The surface this binder covers is a mixed patch of the target, made of helix, strand and loop. It offers oily side chains, aromatic rings and a scatter of polar and charged groups, so a binder has to suit several kinds of chemistry at once. The target is a DUF2511 domain-containing protein from Chryseobacterium. The binder is a nanobody, a single antibody domain whose three variable loops (CDR1, CDR2 and CDR3) sit on a framework. Nobody has measured binding here: the structures and the effects described are both a structure prediction model's output. Residues are numbered straight along each chain, not by an antibody scheme.

Target sequence: MSCNSTEHKTLKFTKANYNGKWPFSVSQVEIYCSGYSQIYCKADNGKTYALNGSAKGASHNDPSISKVEEIWLDDPDWEGLKISYGDFITQGLILCENR

Starting binder sequence: QVQLVESGGGLVQAGGSLRLSCAVSGRTSDILAMGWFRQAPGKEREFVATIFVRSGSTLYADSVKGRFTISRDTAKNMVFLQMNSLKIEDTALYYCAVVLPSREYYGSESDLDLYWGQGTQVTVSS

Here is the predicted structure of the unmutated complex.
Amino acid sequence: MSCNSTEHKTLKFTKANYNGKWPFSVSQVEIYCSGYSQIYCKADNGKTYALNGSAKGASHNDPSISKVEEIWLDDPDWEGLKISYGDFITQGLILCENR
Amino acid sequence: QVQLVESGGGLVQAGGSLRLSCAVSGRTSDILAMGWFRQAPGKEREFVATIFVRSGSTLYADSVKGRFTISRDTAKNMVFLQMNSLKIEDTALYYCAVVLPSREYYGSESDLDLYWGQGTQVTVSS
Repeated sequence: MSCNSTEHKTLKFTKANYNGKWPFSVSQVEIYCSGYSQIYCKADNGKTYALNGSAKGASHNDPSISKVEEIWLDDPDWEGLKISYGDFITQGLILCENR
Repeated sequence: QVQLVESGGGLVQAGGSLRLSCAVSGRTSDILAMGWFRQAPGKEREFVATIFVRSGSTLYADSVKGRFTISRDTAKNMVFLQMNSLKIEDTALYYCAVVLPSREYYGSESDLDLYWGQGTQVTVSS
């Protein structure tokens, strides 16, 4: 078993530092990139979620990665839709490119 | 494909203000996000702010939140950084950045091209 002494470079999203429609039932997420383009977030509930298709595919059989639907809010203005978290994926991919 | 020209840097006293500008030209119709990064001597480049083009949402580093404001002029393909209440630790080379989908996009949001300007120096004196 190995421990990383240095975390992935992460970027925090909170209502205080993100001026947009907040898509999650948690109040803070730390976005990070793993591998080539896998985007995850670690929420303040202690769980980690896969956000994009690459991450969902890579973590399909990983019980430590939770399903984003657990925290992903319905859009109160648009019946049947979820609040988009596309900005979070875009910023995560920027982290992939800036490493 | 794209070219970025930053301006507005300079010497300013602590507590002062500065406004950085970045003009973006070339292939601009597919820009997904625009932002600012900075690098002080001997330090790694760090995130400052992003504006997301489609949503209009913004994101800030904790160290600048409440003091810096990112904005854009869509008609002119410009992005700005208004920097207020400047501190000595804000001294850095400030880079404009833009994000586009890769021309070899394969049906996922995994392929992006990140373009950087040459940077503009901000020096905050006591």

In the starting pose, the binder's CDR2 lies along one side of the patch. Its Phe52 rests against the target's Tyr18, Asp87, Thr90 and Gln91, its Leu59 reaches the target's Leu11, Phe13, Asn17, Tyr18 and Gln91, and its Thr58 pairs backbone to backbone with the target's Asn19. CDR3 adds Val99 against the target's Ile94, Leu112 against Leu93 and Leu114 against Glu97. From the framework, Glu44 and Asp62 form salt bridges with the target's Lys9 and Lys12.

Each mutant is compared with the parent sequence, meaning the best design so far. Its edits are carried forward only if it is predicted to be better.

## Tyr106Asp with Gly107Asp

Tag the mutant carrying Tyr106Asp and Gly107Asp, both in the binder's CDR3, as better, worse or tie.

Prediction: Better, by a large margin. Both edits join the parent sequence. Neither position holds a lasting contact with the target before or after, so the contacts do not explain the gain. Elsewhere, the binder's Thr58 gains a hydrogen bond from its backbone to the target's Asn19, while Ser57 loses one to the target's Tyr18.

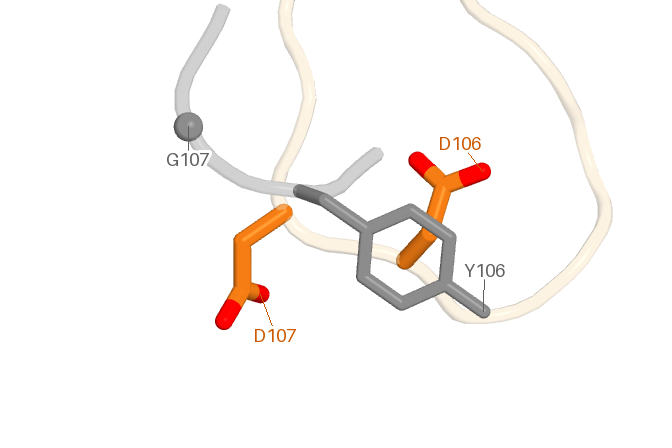
Tyr106Asp and Gly107Asp in close-up, with the old side chains gray and the new ones orange; target residues would be blue, but none is close enough to be drawn. Only one of the repeated predictions is pictured each time, with dashes for its possible hydrogen bonds; only those that persist from model to model count as bonds in the text.

## Leu112Val

Is predicted binding to the target worse or better with Leu112Val, an edit in CDR3?

Prediction: Better, and the edit is kept. Leucine at 112 lies against the target's Leu93, and the smaller valine still does. The binder's Leu114 now also touches the target's Ile94. A reasonable inference is that an oily side chain suits this spot and that valine's smaller size fits it better.

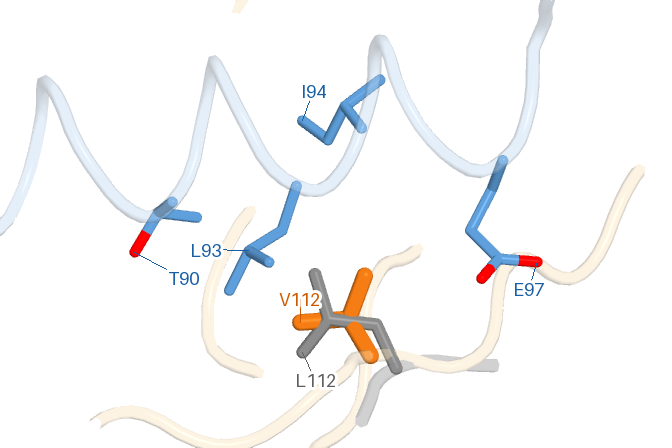
Leu112Val in close-up, with the target's Thr90, Leu93, Ile94 and Glu97.

## Phe52Ile, Thr58Asp and Ser108Thr

Were the binder to carry Phe52Ile and Thr58Asp in CDR2 plus Ser108Thr in CDR3, how would it be expected to fare relative to the parent sequence?

Prediction: Likely far worse, so the parent stands. In the parent, Phe52 covers the target's Tyr18, Asp87, Thr90 and Gln91, Thr58 bonds to Asn19, and Ser108 only grazes Gly53. The mutant gives no placement reliable enough to read new contacts from. Losing the aromatic ring at 52 may matter, but the three edits cannot be separated.

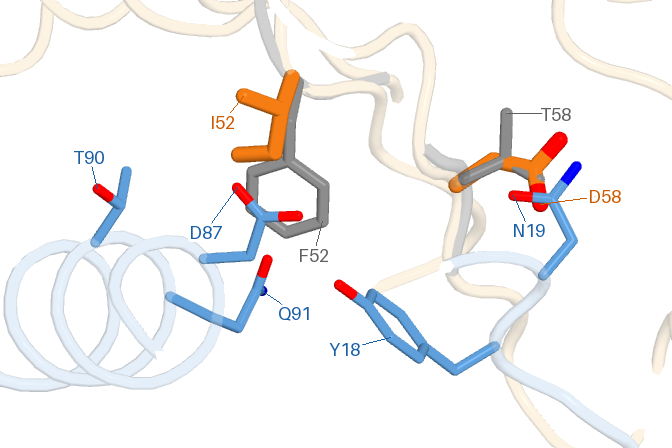
Phe52Ile and Thr58Asp laid onto the earlier design's pose, with the target's Tyr18, Asn19, Asp87, Thr90 and Gln91.

## Ser55Asn, Ser57His and Thr58His

Imagine a binder that differs from the parent sequence only by Ser55Asn, Ser57His and Thr58His, all in CDR2. How would its predicted affinity compare?

Prediction: Much lower affinity, and none of the edits is kept. Yet the local contacts look richer. Asn55 keeps the hydrogen bond to the target's Asp87. His57 keeps its own bond to Asp87 and its contact with Tyr18, adding a hydrogen bond to Tyr18 and contact with Gly20. His58 keeps all the bonds to Asn19 and touches it more closely. Farther off, Tyr60 loses a backbone hydrogen bond to the target's Asn17, and Asp111 loses its hold on Tyr36. Those losses may contribute, but the contacts do not settle the cause.

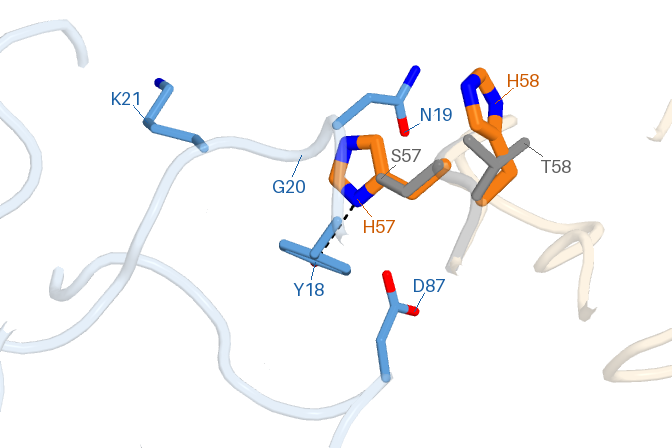
Ser57His and Thr58His in close-up, with the target's Tyr18, Asn19, Gly20, Lys21 and Asp87.

## Val112Ala

Does Val112Ala, in CDR3, leave predicted binding unchanged?

Prediction: No, binding goes down sharply, and valine stays. Alanine still touches the target's Leu93, as valine does, and its backbone gains a hydrogen bond to the target's Arg99. Meanwhile Thr58 loses its backbone hydrogen bond to Asn19, and Trp116 no longer rests on Asn98. Alanine probably offers too little oily surface here: valine is predicted to beat both the larger leucine and this smaller residue.

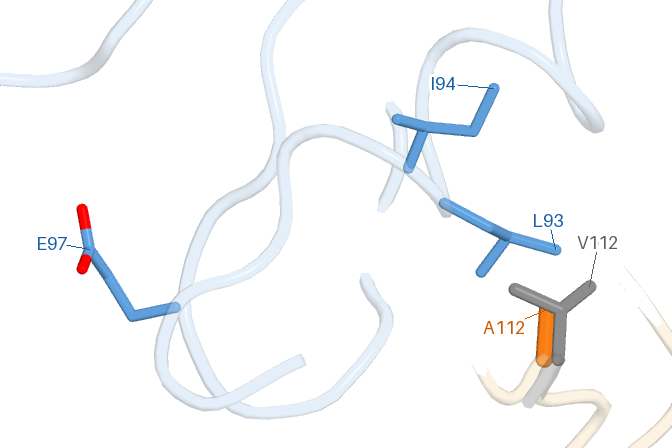
Val112Ala in close-up, with the target's Leu93, Ile94 and Glu97.

## Leu59Tyr, Val112Ala and Leu114Phe

Tag the mutant with Leu59Tyr in CDR2 and Val112Ala and Leu114Phe in CDR3 as better, worse or tie.

Prediction: Worse, by a large margin; the parent is unchanged. In the parent, Leu59 nestles among the target's Leu11, Phe13, Asn17, Tyr18 and Gln91, Val112 meets Leu93, and Leu114 meets Ile94 and Glu97. The mutant's pose is too uncertain to show what replaces them. Val112Ala is predicted to be costly alone, so this result says little about the two aromatic edits.

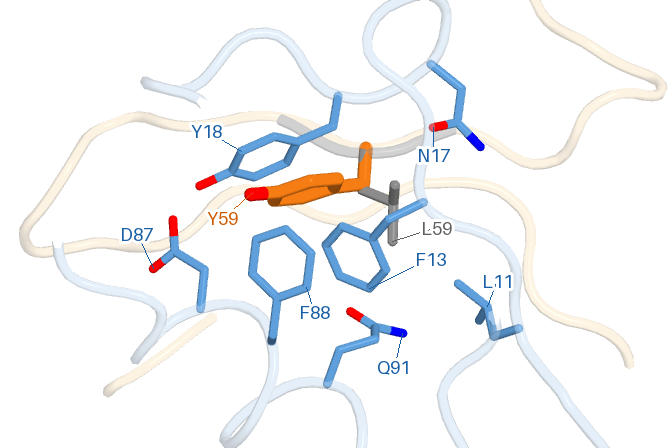
Leu59Tyr laid onto the earlier design's pose, with the target's Leu11, Phe13, Asn17, Tyr18, Asp87, Phe88 and Gln91.

## Ser108Asp, Glu109Val and Ser110Asp

Is predicted binding to the target worse or better with Ser108Asp, Glu109Val and Ser110Asp, all in CDR3?

Prediction: Neither; it is about the same, and the edits are not carried forward. Residue 108 gives up a glancing touch on the target's Gly53. Residue 109 stays at the edge of Asn52 and Ile89, now also near Leu93. Asp110 changes most: where serine only skims Leu93, its side chain hydrogen-bonds to Asn52 and Ser54 and to the backbone of Gly53 and Ser54, and its own backbone bonds to Ser37. Polar contacts gained at this edge do not show up as a predicted gain in strength.

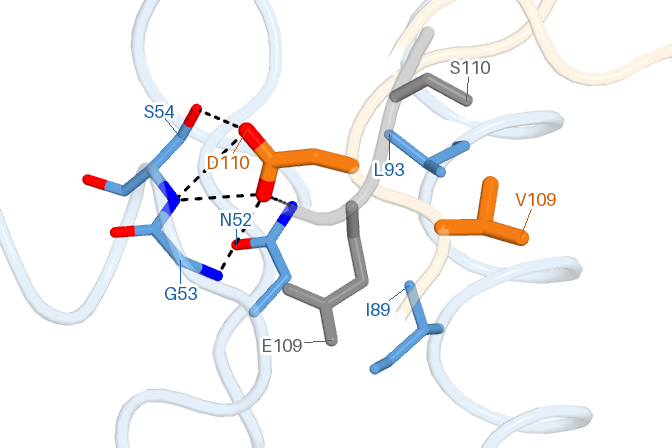
Ser110Asp and Glu109Val in close-up, with the target's Asn52, Gly53, Ser54, Ile89 and Leu93.

## Val99Ile, Ser110Asp and Asp113Arg

Were the binder to carry Val99Ile, Ser110Asp and Asp113Arg, all in CDR3, how would it be expected to fare relative to the parent sequence?

Prediction: Likely better, and all three edits are kept. Valine 99 touches the target's Ile94; isoleucine touches Leu93 as well. Asp110 again hydrogen-bonds to Asn52 and Ser54. Arg113 comes only loosely near Glu97, where aspartate had no lasting contact. Leu114 gains a backbone hydrogen bond to Glu97 and contact with Asn98, while Asp111 lets go of Tyr36. The larger oily side chain at 99 may help, but the edits arrive together and the credit cannot be divided.

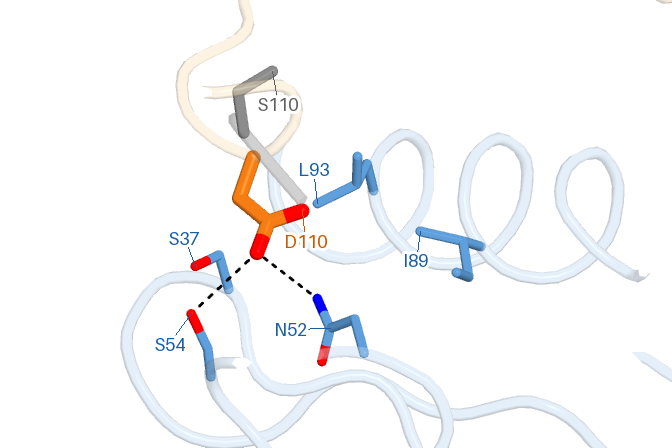
Ser110Asp in close-up, with the target's Ser37, Asn52, Ser54, Ile89 and Leu93.

## Ala33Gln with Ser57Thr

Imagine a binder that differs from the parent sequence only by Ala33Gln in CDR1 and Ser57Thr in CDR2. How would its predicted affinity compare?

Prediction: Much lower affinity, so neither edit is kept. Ala33 sits at the margin of the target's Thr90 and Ile94, while Ser57 touches Tyr18 and hydrogen-bonds to Asp87. No dependable pose emerges for the mutant. Glutamine is much larger and more polar than alanine, which may be hard to fit, but the pair leaves the blame undivided.

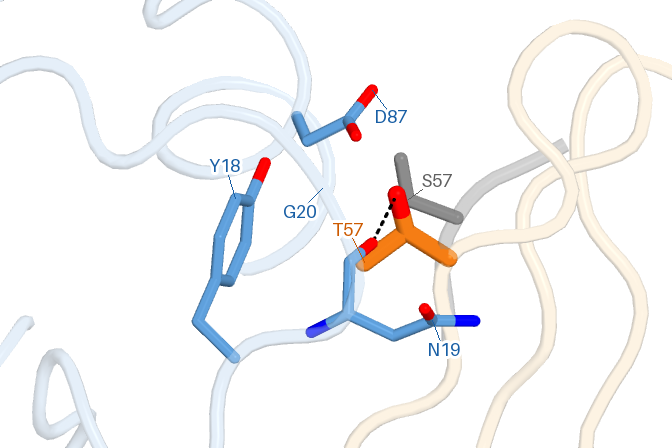
Ser57Thr in close-up, with the target's Tyr18, Asn19, Gly20 and Asp87.

## Leu32Thr, Phe52Tyr and Thr58Tyr

Does the combination of Leu32Thr in CDR1 with Phe52Tyr and Thr58Tyr in CDR2 leave predicted binding unchanged?

Prediction: No, binding goes down by a large margin, and the parent stays. Leu32 merely brushes the target's Thr90, but Phe52 covers Tyr18, Asp87, Thr90 and Gln91, and Thr58 bonds to Asn19. The model cannot place the mutant with confidence. Tyrosine keeps an aromatic ring at 52, so a ring there is not enough to rescue this combination.

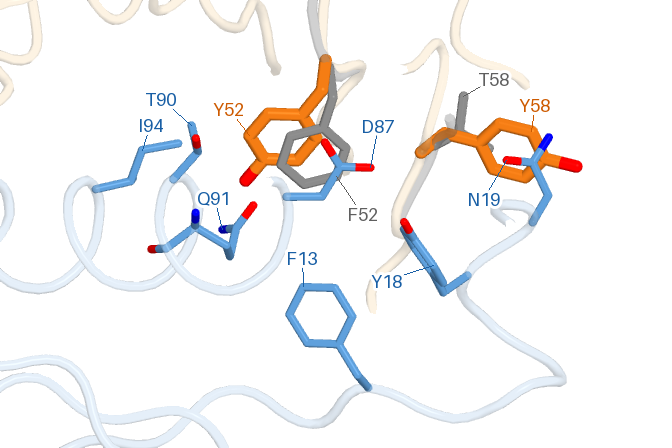
Phe52Tyr and Thr58Tyr laid onto the earlier design's pose, with the target's Phe13, Tyr18, Asn19, Asp87, Thr90, Gln91 and Ile94.

## Leu114Tyr

Tag the Leu114Tyr mutant, edited in CDR3, as better, worse or tie.

Prediction: Worse, plainly though not drastically; leucine stays. Leu114 touches the target's Ile94, Glu97 and Asn98, and its backbone hydrogen-bonds to Glu97. Tyrosine keeps only Ile94. Around it, Leu59 loses Leu11, Trp116 loses Asn98, and Ile99 trades Leu93 for Thr90. Gains by Thr50 against Gln91 and by Asp111, which hydrogen-bonds to Tyr36, do not make up for this. Tyrosine's bulk is a likely reason.

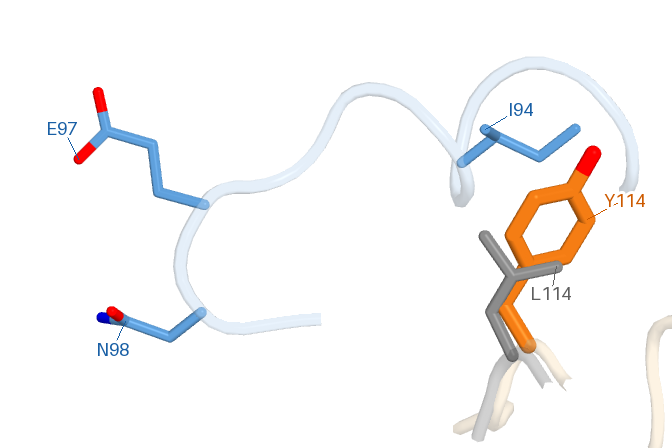
Leu114Tyr in close-up, with the target's Ile94, Glu97 and Asn98.

## Asp110Asn

Is predicted binding to the target worse or better with Asp110Asn, in CDR3?

Prediction: Neither; it is about the same, and aspartate stays in the parent. Both side chains hydrogen-bond to the target's Asn52 and Ser54, and asparagine also rests against Ser37. The two are close in size and both polar, so the negative charge itself seems to matter little here.

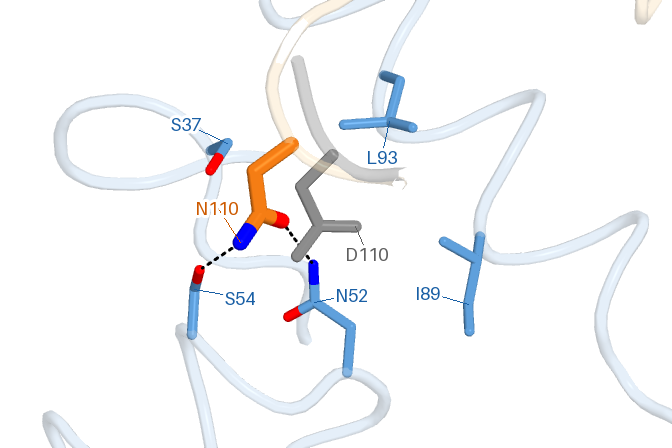
Asp110Asn in close-up, with the target's Ser37, Asn52, Ser54, Ile89 and Leu93.

## Phe52His with Leu59Glu

Were the binder to carry Phe52His and Leu59Glu, both in CDR2, how would it be expected to fare relative to the parent sequence?

Prediction: Likely far worse, and neither edit is kept. Phe52 and Leu59 together cover the target's Leu11, Phe13, Asn17, Tyr18, Asp87, Thr90 and Gln91. What the new side chains would touch cannot be read, since the pose is unreliable. Both edits swap oily surface for polar, a poor match for Leu11 and Phe13 in particular.

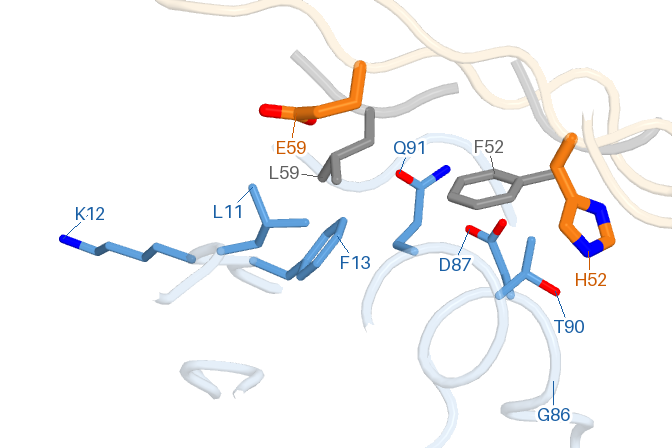
Leu59Glu and Phe52His in close-up, with the target's Leu11, Lys12, Phe13, Gly86, Asp87, Thr90 and Gln91.

## Phe52Leu with Thr58Pro

Imagine a binder that differs from the parent sequence only by Phe52Leu and Thr58Pro, both in CDR2. How would its predicted affinity compare?

Prediction: Much lower affinity; the parent stands. Phe52's broad contact and Thr58's bonds to the target's Asn19 are both put at risk, and the model finds no firm pose. Proline has no backbone hydrogen to give, which may disturb the pairing with Asn19. Leucine is oily but lacks the ring. Either edit could be responsible.

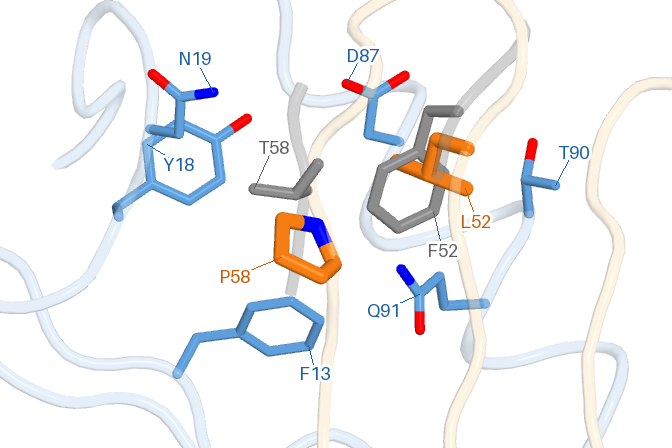
Phe52Leu and Thr58Pro in close-up, with the target's Phe13, Tyr18, Asn19, Asp87, Thr90 and Gln91.

## Phe52Glu with Leu59Ser

Does pairing Phe52Glu with Leu59Ser, both in CDR2, leave predicted binding unchanged?

Prediction: No, binding goes down by a large margin, and both edits are dropped. The same two oily anchors are replaced, and again the new contacts stay unresolved. Glutamate would bring a negative charge to a spot beside the target's Asp87, also negative, so repulsion is a plausible contributor. Serine is small and polar where leucine fills an oily site.

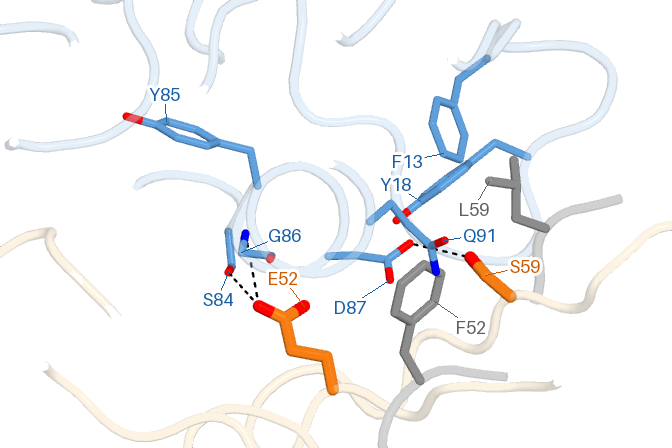
Leu59Ser and Phe52Glu in close-up, with the target's Phe13, Tyr18, Ser84, Tyr85, Gly86, Asp87 and Gln91.

## Ser55Leu, Thr58Ser and Ile99Tyr

Tag the mutant with Ser55Leu and Thr58Ser in CDR2 and Ile99Tyr in CDR3 as better, worse or tie.

Prediction: Worse, by a large margin; nothing is carried forward. In the parent, Ser55 hydrogen-bonds to the target's Asp87, Thr58 bonds to Asn19, and Ile99 lies on Leu93 and Ile94. The mutant has no trustworthy pose. Leucine cannot make a side-chain hydrogen bond to Asp87, which may be part of the cost, but the three edits remain entangled.

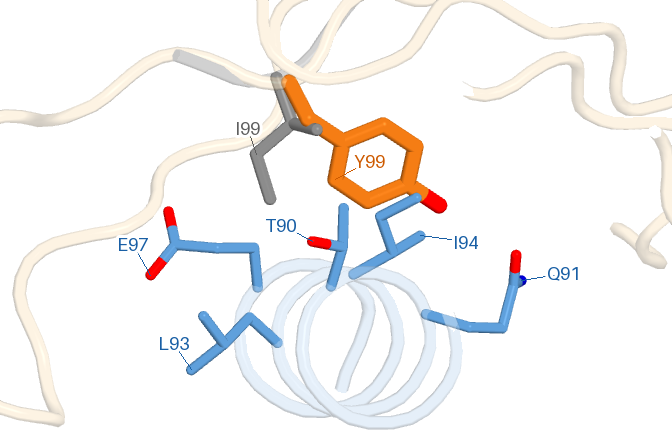
Ile99Tyr laid onto the earlier design's pose, with the target's Thr90, Gln91, Leu93, Ile94 and Glu97.

## Leu59Lys

Is predicted binding to the target worse or better with Leu59Lys, a lone edit in CDR2?

Prediction: Worse, by a large margin, so leucine stays. Leu59 sits among the target's Leu11, Phe13, Asn17, Tyr18 and Gln91, and with lysine the model no longer settles on a clear pose. Here the loss belongs to one edit. A charged side chain is probably a poor fit beside Leu11 and Phe13.

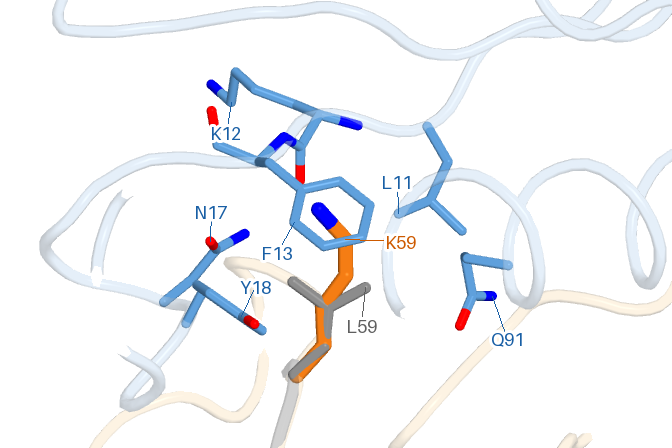
Leu59Lys laid onto the earlier design's pose, with the target's Leu11, Lys12, Phe13, Asn17, Tyr18 and Gln91.

## Ala33Gly with Leu114Tyr

Were the binder to carry Ala33Gly in CDR1 and Leu114Tyr in CDR3, how would it be expected to fare relative to the parent sequence?

Prediction: Likely far worse, and the parent is kept. Gly33 loses alanine's slight touch on the target's Thr90 and Ile94. Tyr114 keeps Ile94, and its side chain hydrogen-bonds to the backbone of Thr90, but the contacts with Glu97 and Asn98 go. Thr58 also loses hydrogen bonds to Asn19. Leu114Tyr alone is predicted to cost less, which suggests that Ala33Gly adds harm of its own.

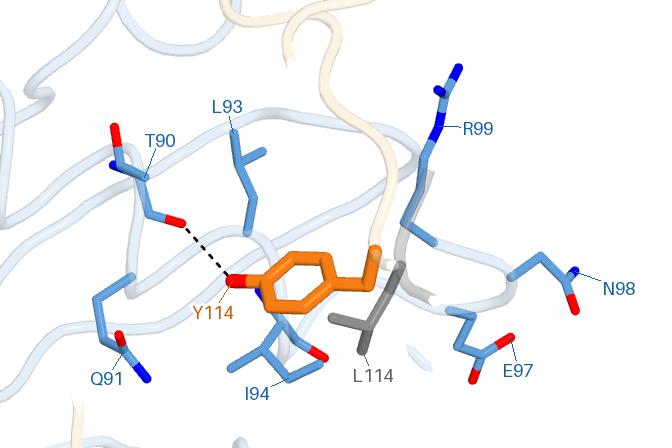
Leu114Tyr in close-up, with the target's Thr90, Gln91, Leu93, Ile94, Glu97, Asn98 and Arg99.

## The design that emerges

The best predicted design carries Val99Ile, Tyr106Asp, Gly107Asp, Ser110Asp, Leu112Val and Asp113Arg, and is predicted to be far better than the start.

Final binder sequence: QVQLVESGGGLVQAGGSLRLSCAVSGRTSDILAMGWFRQAPGKEREFVATIFVRSGSTLYADSVKGRFTISRDTAKNMVFLQMNSLKIEDTALYYCAVILPSREYDDSEDDVRLYWGQGTQVTVSS

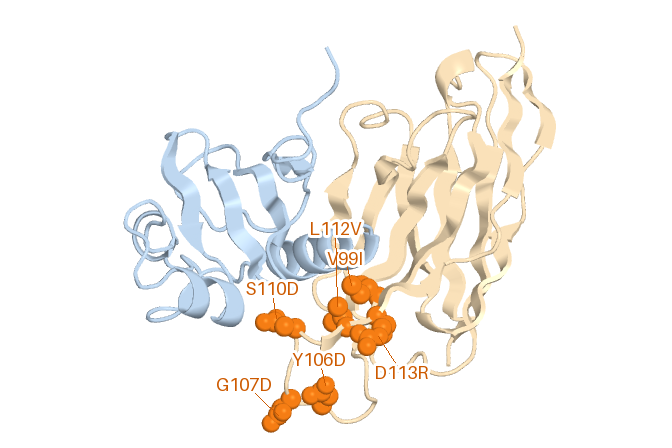
The whole final complex, with the target pale blue, the binder pale orange and the side chains that differ from the start shown as orange spheres.

## What this target wants from a binder

The predictions favor an oily residue at binder position 59, facing the target's Leu11 and Phe13. Leucine is the best seen; lysine alone is very costly, and tyrosine, glutamate and serine appear only in losing combinations. At 52 they favor phenylalanine against Tyr18, Asp87, Thr90 and Gln91, though every replacement there was tested alongside other edits.

In CDR3, a mid-sized oily side chain is favored at 112, facing Leu93: valine over leucine, and both valine's neighbors in size do less well. Leucine is favored over tyrosine at 114, near Ile94, Glu97 and Asn98. Isoleucine at 99 looks suitable against Leu93 and Ile94, with less certainty.

Small polar residues at 55, 57 and 58 serve Asp87, Tyr18 and Asn19, and changes there coincide with large predicted losses, never in isolation. Alanine at 33 seems best left alone. At 110, aspartate and asparagine are interchangeable. The aspartates at 106 and 107 help as a pair for reasons the contacts do not reveal.

What to avoid, on these predictions, is charge or polarity at 59, too little bulk at 112, too much at 114, and the assumption that more contacts mean tighter binding.